# Mutating a minibinder against a MarR-type protein

The target is an HTH marR-type domain-containing protein from Hyphomicrobiales.

Target sequence: MKRRAHETSIEDEEIDLSNNVGHLLRRAQQRTAAIYVEEIGREMSSPQFSLLLAILQEPGRAQIDFVQKVGIDRSTLSAMVDRLVKRGMLTRERAQHDQRVDALFITPKGTATVRRAIPGAYNVHRRVMQLLPVDLRVGFIKALTVLSEQPAEPSKPKPRRKSATAGEDDAE

Starting minibinder sequence: SKLTPEERGDEFIKVFDKGARFLKKHPKISEEEFVKIFMKEFEKRLGPENVYAEEFVKWIYKELKRLKARGELAKVGN

Backbone model:
């Protein structure tokens, strides 16, 4: 259904940083990165934490399956995996039925590192949400989920979706 | 005045390990009942003022259930 676009078409072209989505996202990321350093430290970056946590929860999945979960390109993820393997946090094994595919496993050292960081990760989430008025928090998560999500796959099973009720009690 | 991030992580692991030993002895415990029991242990080790303690204890329960589903619960809590 078409709006009356001709009434609004000429006044919308001005660049304004205060409403520029790219600028706002960059500033928000800078704030959340500072909170992350305070709660978790610098020895495990936020993407590294996300990757290790994802593997902890779904060990033995193909490396490519984590590209979408971590949200970085394949070559960057591959380099990150290489570094984490060298640090003794992960192992990489050739998949039994597809030798073009490496499966990722977390080590005891990686497992301990991620588990020890869980309280900090919750505090990062809490402190970020506390920057928002209560009435914006649910909408904020919904908007970020849509913005960051790959196309949905309702006919594809998720890689291991667990305790099916878990996501429903994350809010509050 | 309170735990550093490193100390907080160490204490959280102690709660996790105690939870693992408990789940081995009580494998049918519900999340609700586990949380009631382990909120006290969490507060003992990590302080009573953490308003997000319930989320931490729920995470422990869910992680332990994932390990159990994979047959790996015996690897923790030793």
């Amino acid at each position: 259904m078409k709006r009356r676009a001709h009434e609004t078409s000429i006044e919308d072209e001005e660049i304004d940083l205060s409403n520029n989505v790219g600028h706002l996202l960059r500033r928000a990321q800078q704030r959340t990165a500072a909170i992350y350093v305070e709660e978790i430290g610098r020895e495990m970056s936020s993407p590294q934490f996300s990757l290790l946590l994802a593997i902890l929860q779904e060990p033995g999945r193909a490396q490519i399956d984590f590209v979408q979960k971590v949200g970085i390109d394949r070559s960057t993820l591959s380099a990150m995996v290489d570094r984490l393997v060298k640090r003794g946090m992960l192992t990489r094994e050739r998949a039994q039925h597809d030798q073009r595919v490496d499966a990722l496993f977390i080590t005891p050292k990686g497992t301990a590192t991620v588990r020890r960081a869980i309280p900090g990760a919750y505090n990062v989430h809490r402190r970020v949400m506390q920057l928002l008025p209560v009435d914006l928090r649910v909408g904020f998560i919904k908007a970020l989920t849509v913005l960051s999500e790959q196309p949905a796959e309702p006919s594809k099973p998720k890689p291991r979706r667990k305790s099916a009720t878990a996501g429903e009690d994350d809010a509050e | 005045s309170k735990l550093t991030p490193e100390e907080r992580g160490d204490e959280f692991i102690k709660v996790f390990d105690k939870g693992a030993r408990f789940l081995k002895k009580h494998p049918k415990i519900s999340e609700e009942e586990f949380v009631k029991i382990f909120m006290k242990e969490f507060e003992k080790r990590l302080g009573p003022e953490n308003v997000y303690a319930e989320e931490f204890v729920k995470w422990i329960y869910k992680e332990l259930k994932r390990l159990k589903a994979r047959g790996e619960l015996a690897k923790v809590g030793n």

All structures here are computed rather than measured, so every effect on binding is a prediction.

## Step 1: D10E + E55I

Which word fits the predicted binding of the D10E + E55I variant: stronger or weaker?

Weaker. In the starting binder, D10 on helix 1 forms a salt bridge with target R116, and E55 on helix 3 rests against target Y122. Glutamate keeps the charge at position 10 but adds length, while isoleucine removes the charge at 55. The variant cannot be placed reliably on the target, so the starting design remains the running best.

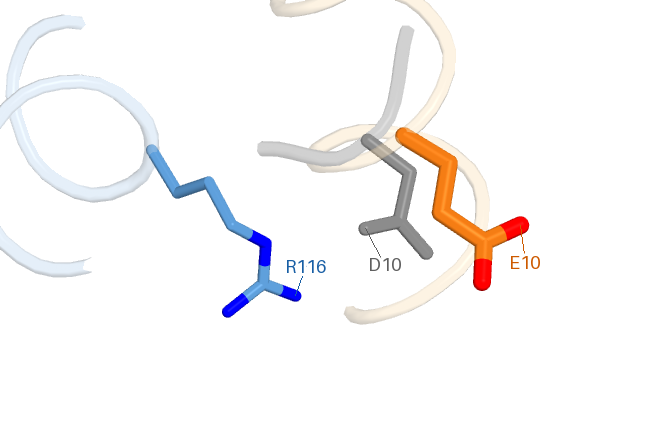
D10E on the earlier design's pose, with the old side chain gray, the new one orange and target R116 blue. Here and below, any dashes link polar atoms that lie close in one sampled model; a bond that most other predictions lack is treated as absent in the text.

## Step 2: F16Y + W59F

Does F16Y + W59F push the predicted affinity up or down?

Down, so neither mutation is kept. Binder F16 on helix 1 touches target R115, and binder W59 on helix 3 covers target L56, R115 and I118. A smaller ring at 59 may cover that patch less fully, or the new hydroxyl at 16 may fit poorly. The modeled complex is too uncertain to tell.

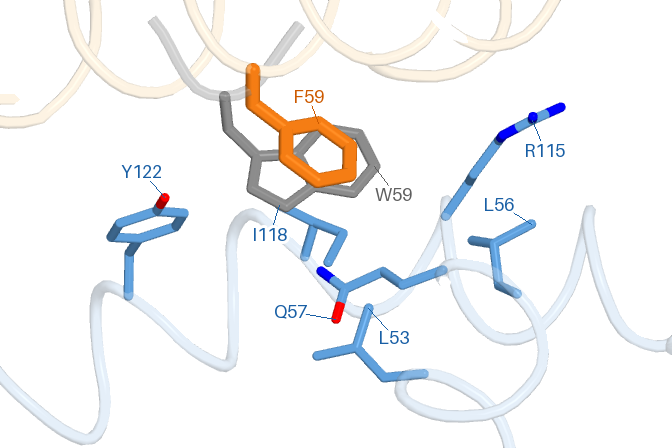
W59F with target L56, R115 and I118 among its neighbors.

## Step 3: D10N + I13F

Is D10N + I13F predicted to improve on the running best?

No, it is a step backward and is dropped. On binder helix 1, asparagine removes the charge that pairs D10 with target R116, and phenylalanine puts a bulky ring where I13 lies against target R115 and R116. Either could be costly, but no dependable pose emerges to show which.

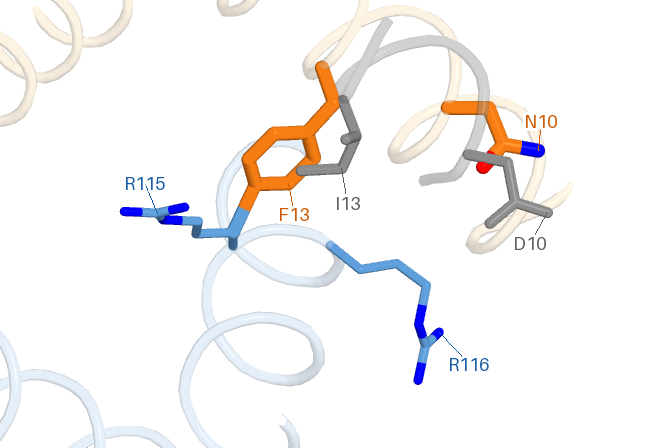
I13F and D10N beside target R115 and R116.

## Step 4: I13Q + W59L

Is the I13Q + W59L variant predicted to bind more strongly?

No, it appears to bind more weakly, and the running best stands. Binder I13, next to target R115 and R116, turns polar, while binder W59 loses the broad ring that spans target L56, R115 and I118. Lost nonpolar contact is a plausible cause, though the variant's placement is unresolved.

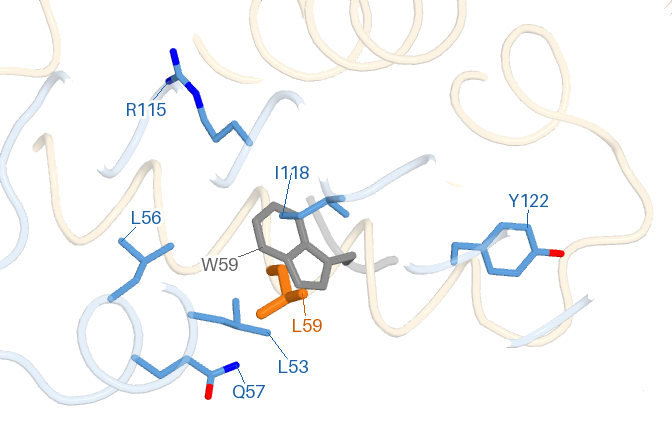
W59L near target L56, R115 and I118.

## Step 5: R66S

If the running best acquires R66S, which way is binding expected to move?

Downward, most likely, so R66 stays. This arginine on binder helix 3 lies against target Q57, and serine is probably too short to reach it. With only one mutation, the loss belongs to this position, although the new contacts cannot be read with confidence.

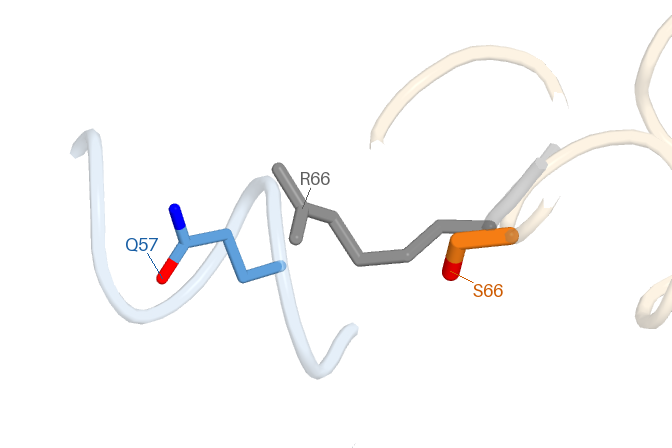
R66S on the earlier design's pose, beside target Q57.

## Step 6: F12Y + Y52W

Does F12Y + Y52W hurt predicted binding?

Yes, it does, and both mutations are discarded. Binder F12 on helix 1 nestles against target R115, I118 and P119, while Y52 in a binder loop meets target R126. A hydroxyl may be unwelcome at the largely nonpolar first site, or tryptophan too bulky at the second. The variant has no clear binding arrangement to check.

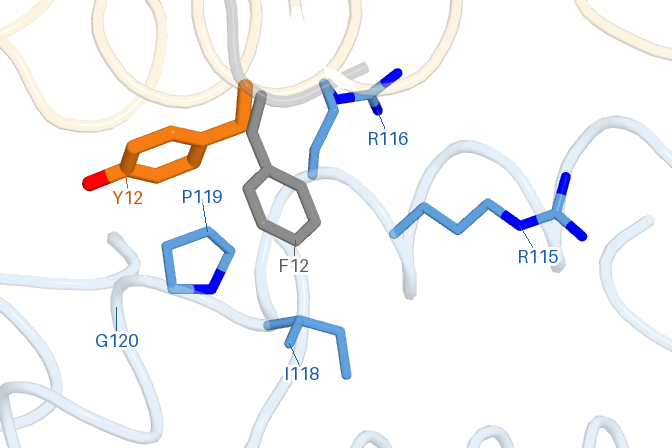
F12Y near target R115, I118 and P119.

## Step 7: Y52W + L67Y

Is computed binding stronger or weaker with Y52W + L67Y?

Weaker, leaving the running best unchanged. Binder Y52 leans on target R126, whereas L67 on binder helix 3 only grazes target R115. Both side chains grow, and the resulting pose is doubtful. Y52W now features in two setbacks, which casts suspicion on it without isolating its effect.

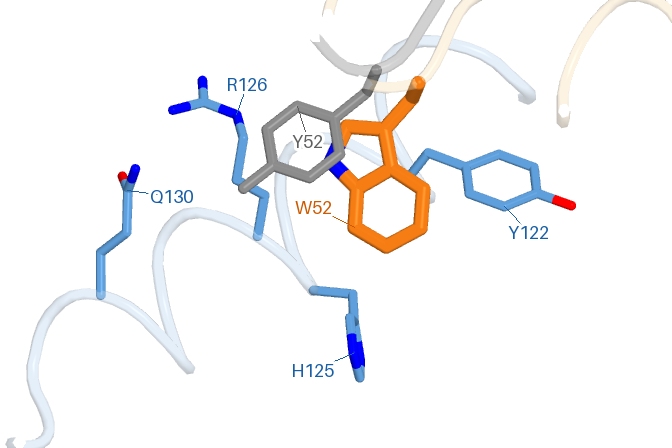
Y52W with target Y122, H125, R126 and Q130.

## Step 8: G9D + F12W

Would G9D + F12W send the modeled affinity up or down?

Down, and the pair is set aside. On binder helix 1, G9 brushes target R116 and F12 sits against target R115, I118 and P119. Aspartate could in principle pair with arginine, but there may be too little room for either larger residue. Without a trustworthy pose, crowding remains a guess.

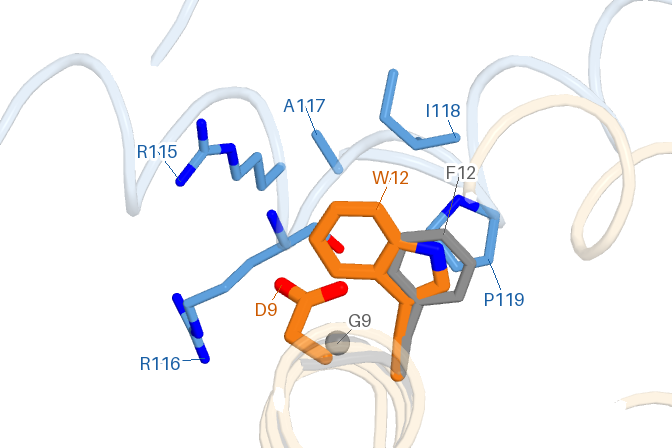
F12W and G9D on the earlier design's pose, beside target R115 through P119.

## Step 9: F56Q + E63A

Is the F56Q + E63A variant predicted to be an improvement on the running best?

Yes, a large one, and both helix 3 mutations carry forward. Binder Q56 contacts target P119 and Y122, as F56 does before the change. Binder A63 gives up the glutamate's salt bridge to target R115 and its contact with target L56. Elsewhere, binder Y52 gains target Y122 and H125, and binder W59 gains target L53. Smaller side chains may let the binder settle more snugly, but neither mutation can be credited alone.

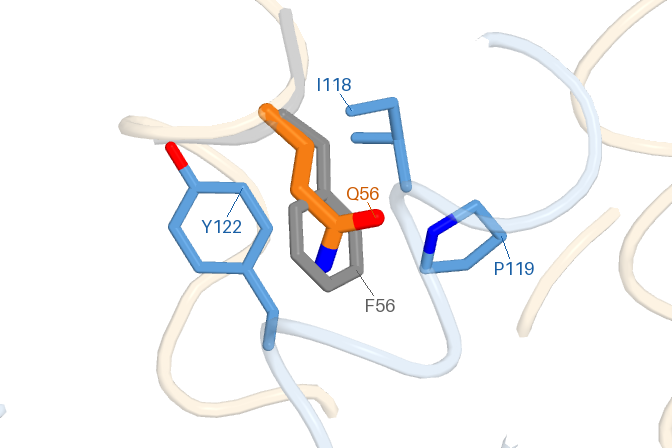
F56Q with target I118, P119 and Y122, the old binder overlaid on the new pose.

## Step 10: E6Q + W59L

Is the E6Q + W59L variant expected to bind more strongly?

No, it appears to bind far more weakly and is not kept. E6 on binder helix 1 makes a backbone hydrogen bond with target R116, which glutamine could in principle preserve. Binder W59 now spans target L53, L56, R115 and I118, making its loss the likelier cause, though the variant finds no convincing position on the target.

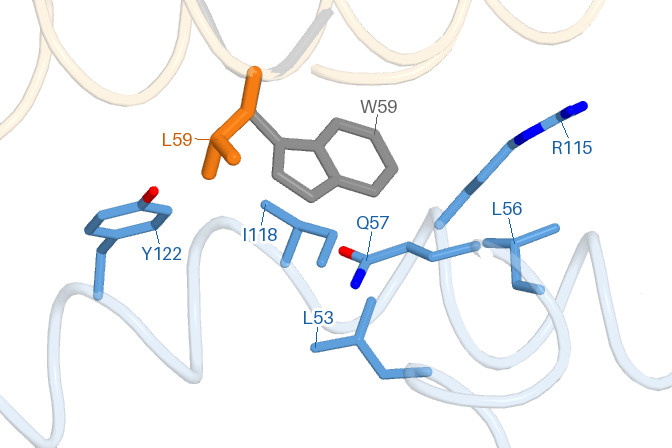
W59L on the earlier design's pose, near target L53, L56, R115 and I118.

## Step 11: L23F

Suppose the running best acquires L23F: where does predicted binding move?

Upward, most likely, and L23F joins the running best. Neither leucine nor phenylalanine at this binder helix 1 position touches the target steadily. Binder E6 also loses its hydrogen bond to target R116, and binder W59 its contact with target L53. The contacts do not explain the gain; altered packing within the binder is one possibility.

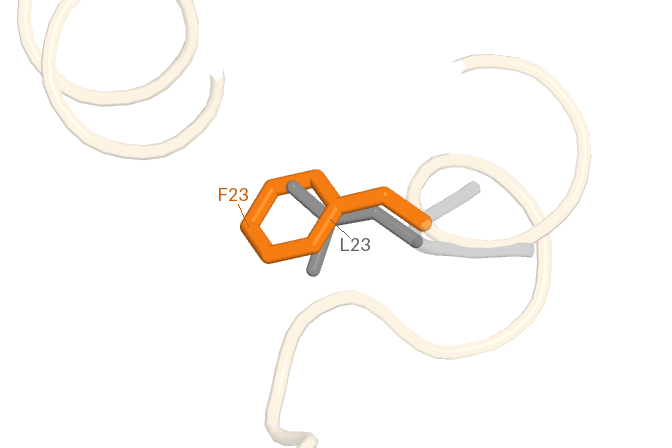
L23F, with no target residue close enough to draw.

## Step 12: P5K + D10I

Is P5K + D10I predicted to hurt binding?

Yes, badly, so the running best holds. At this stage, binder P5 only skims target E38 and E39, and binder D10 lightly touches target R116. Lysine might complement those glutamates, but replacing proline may loosen the start of helix 1, and isoleucine offers arginine no opposite charge. The variant's contacts are too uncertain to settle the cause.

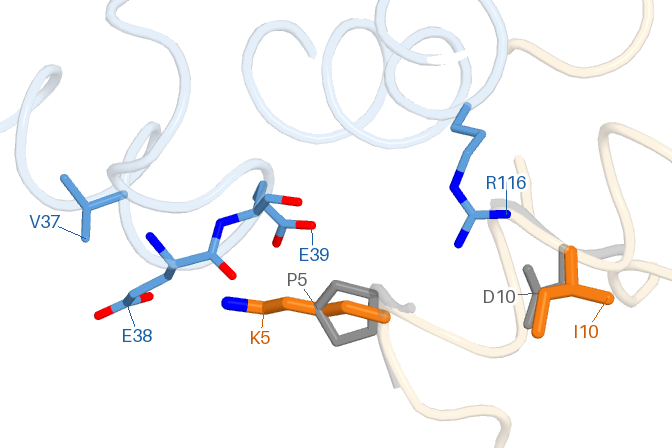
P5K and D10I on the earlier design's pose, near target E38, E39 and R116.

## Step 13: G9W + L67A

Which describes the expected binding of G9W + L67A: stronger or weaker?

Much weaker, and neither mutation is retained. Binder G9 makes glancing contact with target R116 and P119, as binder L67 does with target R115. No reliable pose results. Tryptophan may wedge helix 1 away from the target, consistent with the crowding suggested for G9D, but trimming L67 could also matter.

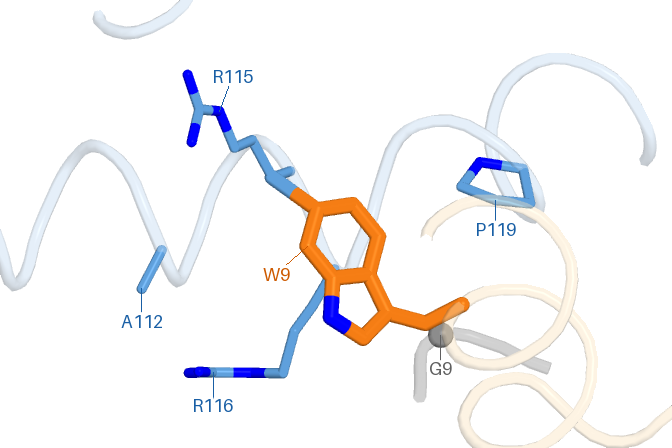
G9W with target A112, R115, R116 and P119.

## Step 14: Q56I + A63D

Does Q56I + A63D move the computed affinity up or down?

Up, and this variant becomes the running best. Binder I56 keeps the contacts with target P119 and Y122, offering their rings a nonpolar surface. Binder D63 restores a salt bridge to target R115 with a shorter side chain than the original glutamate, and binder E6 regains its backbone hydrogen bond to target R116. Either mutation, or both, may account for the gain.

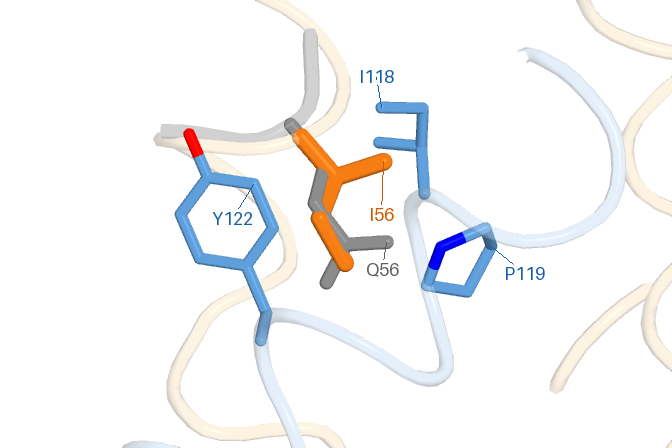
Q56I beside target I118, P119 and Y122.

## Step 15: F12M + E55W

Do the predictions make F12M + E55W an improvement on the running best?

No, it is a step backward and is left out. Binder M12 still meets target I118 and P119 but lacks the phenylalanine's contact with target R115. Binder W55, like the glutamate it replaces, rests on target Y122 and adds no new partner. The lost ring at 12 may be responsible, though the mutations are not tested separately.

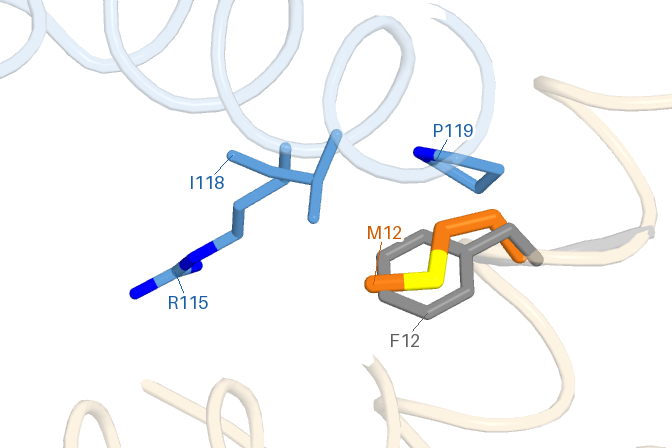
F12M beside target R115, I118 and P119.

## What does this target want from a binder?

The overall best comes from step 14. It carries L23F + F56I + E63D relative to the start and is predicted to bind far better, with a confidently modeled interface.

Final sequence: SKLTPEERGDEFIKVFDKGARFFKKHPKISEEEFVKIFMKEFEKRLGPENVYAEEIVKWIYKDLKRLKARGELAKVGN

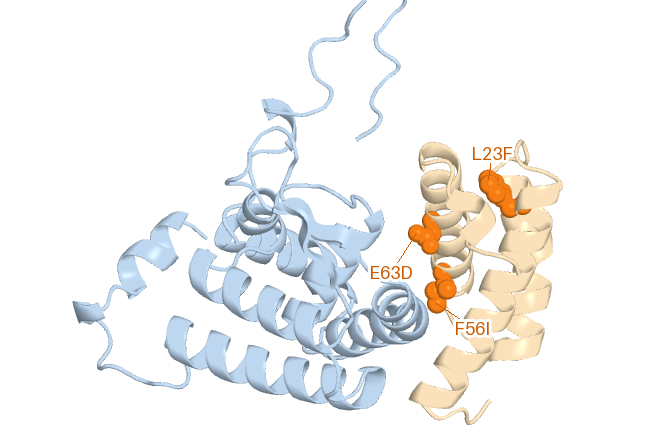
The final complex, with the target pale blue, the binder pale orange and side chains that differ from the start as orange spheres.

The predictions favor nonpolar packing around target R115, I118, P119 and Y122. On the binder, that means aromatic F12, F16 and W59, with branched I13 and I56. Binder Y52 extends the patch to target H125 and R126, and the long binder R66 reaches target Q57.

They also favor a design with matching charges around this patch: binder R8 with target E39, binder D10 with target R116, and binder D63 with target R115, although step 9 improves without that last pair. Away from the interface, binder position 23 fares better as phenylalanine than as leucine.

On the binder, the predictions discourage shortening R66 to serine. They also count against shrinking W59, enlarging G9 or Y52, and replacing D10, F12 or I13, though those warnings rest on paired mutations and are less certain for any one position.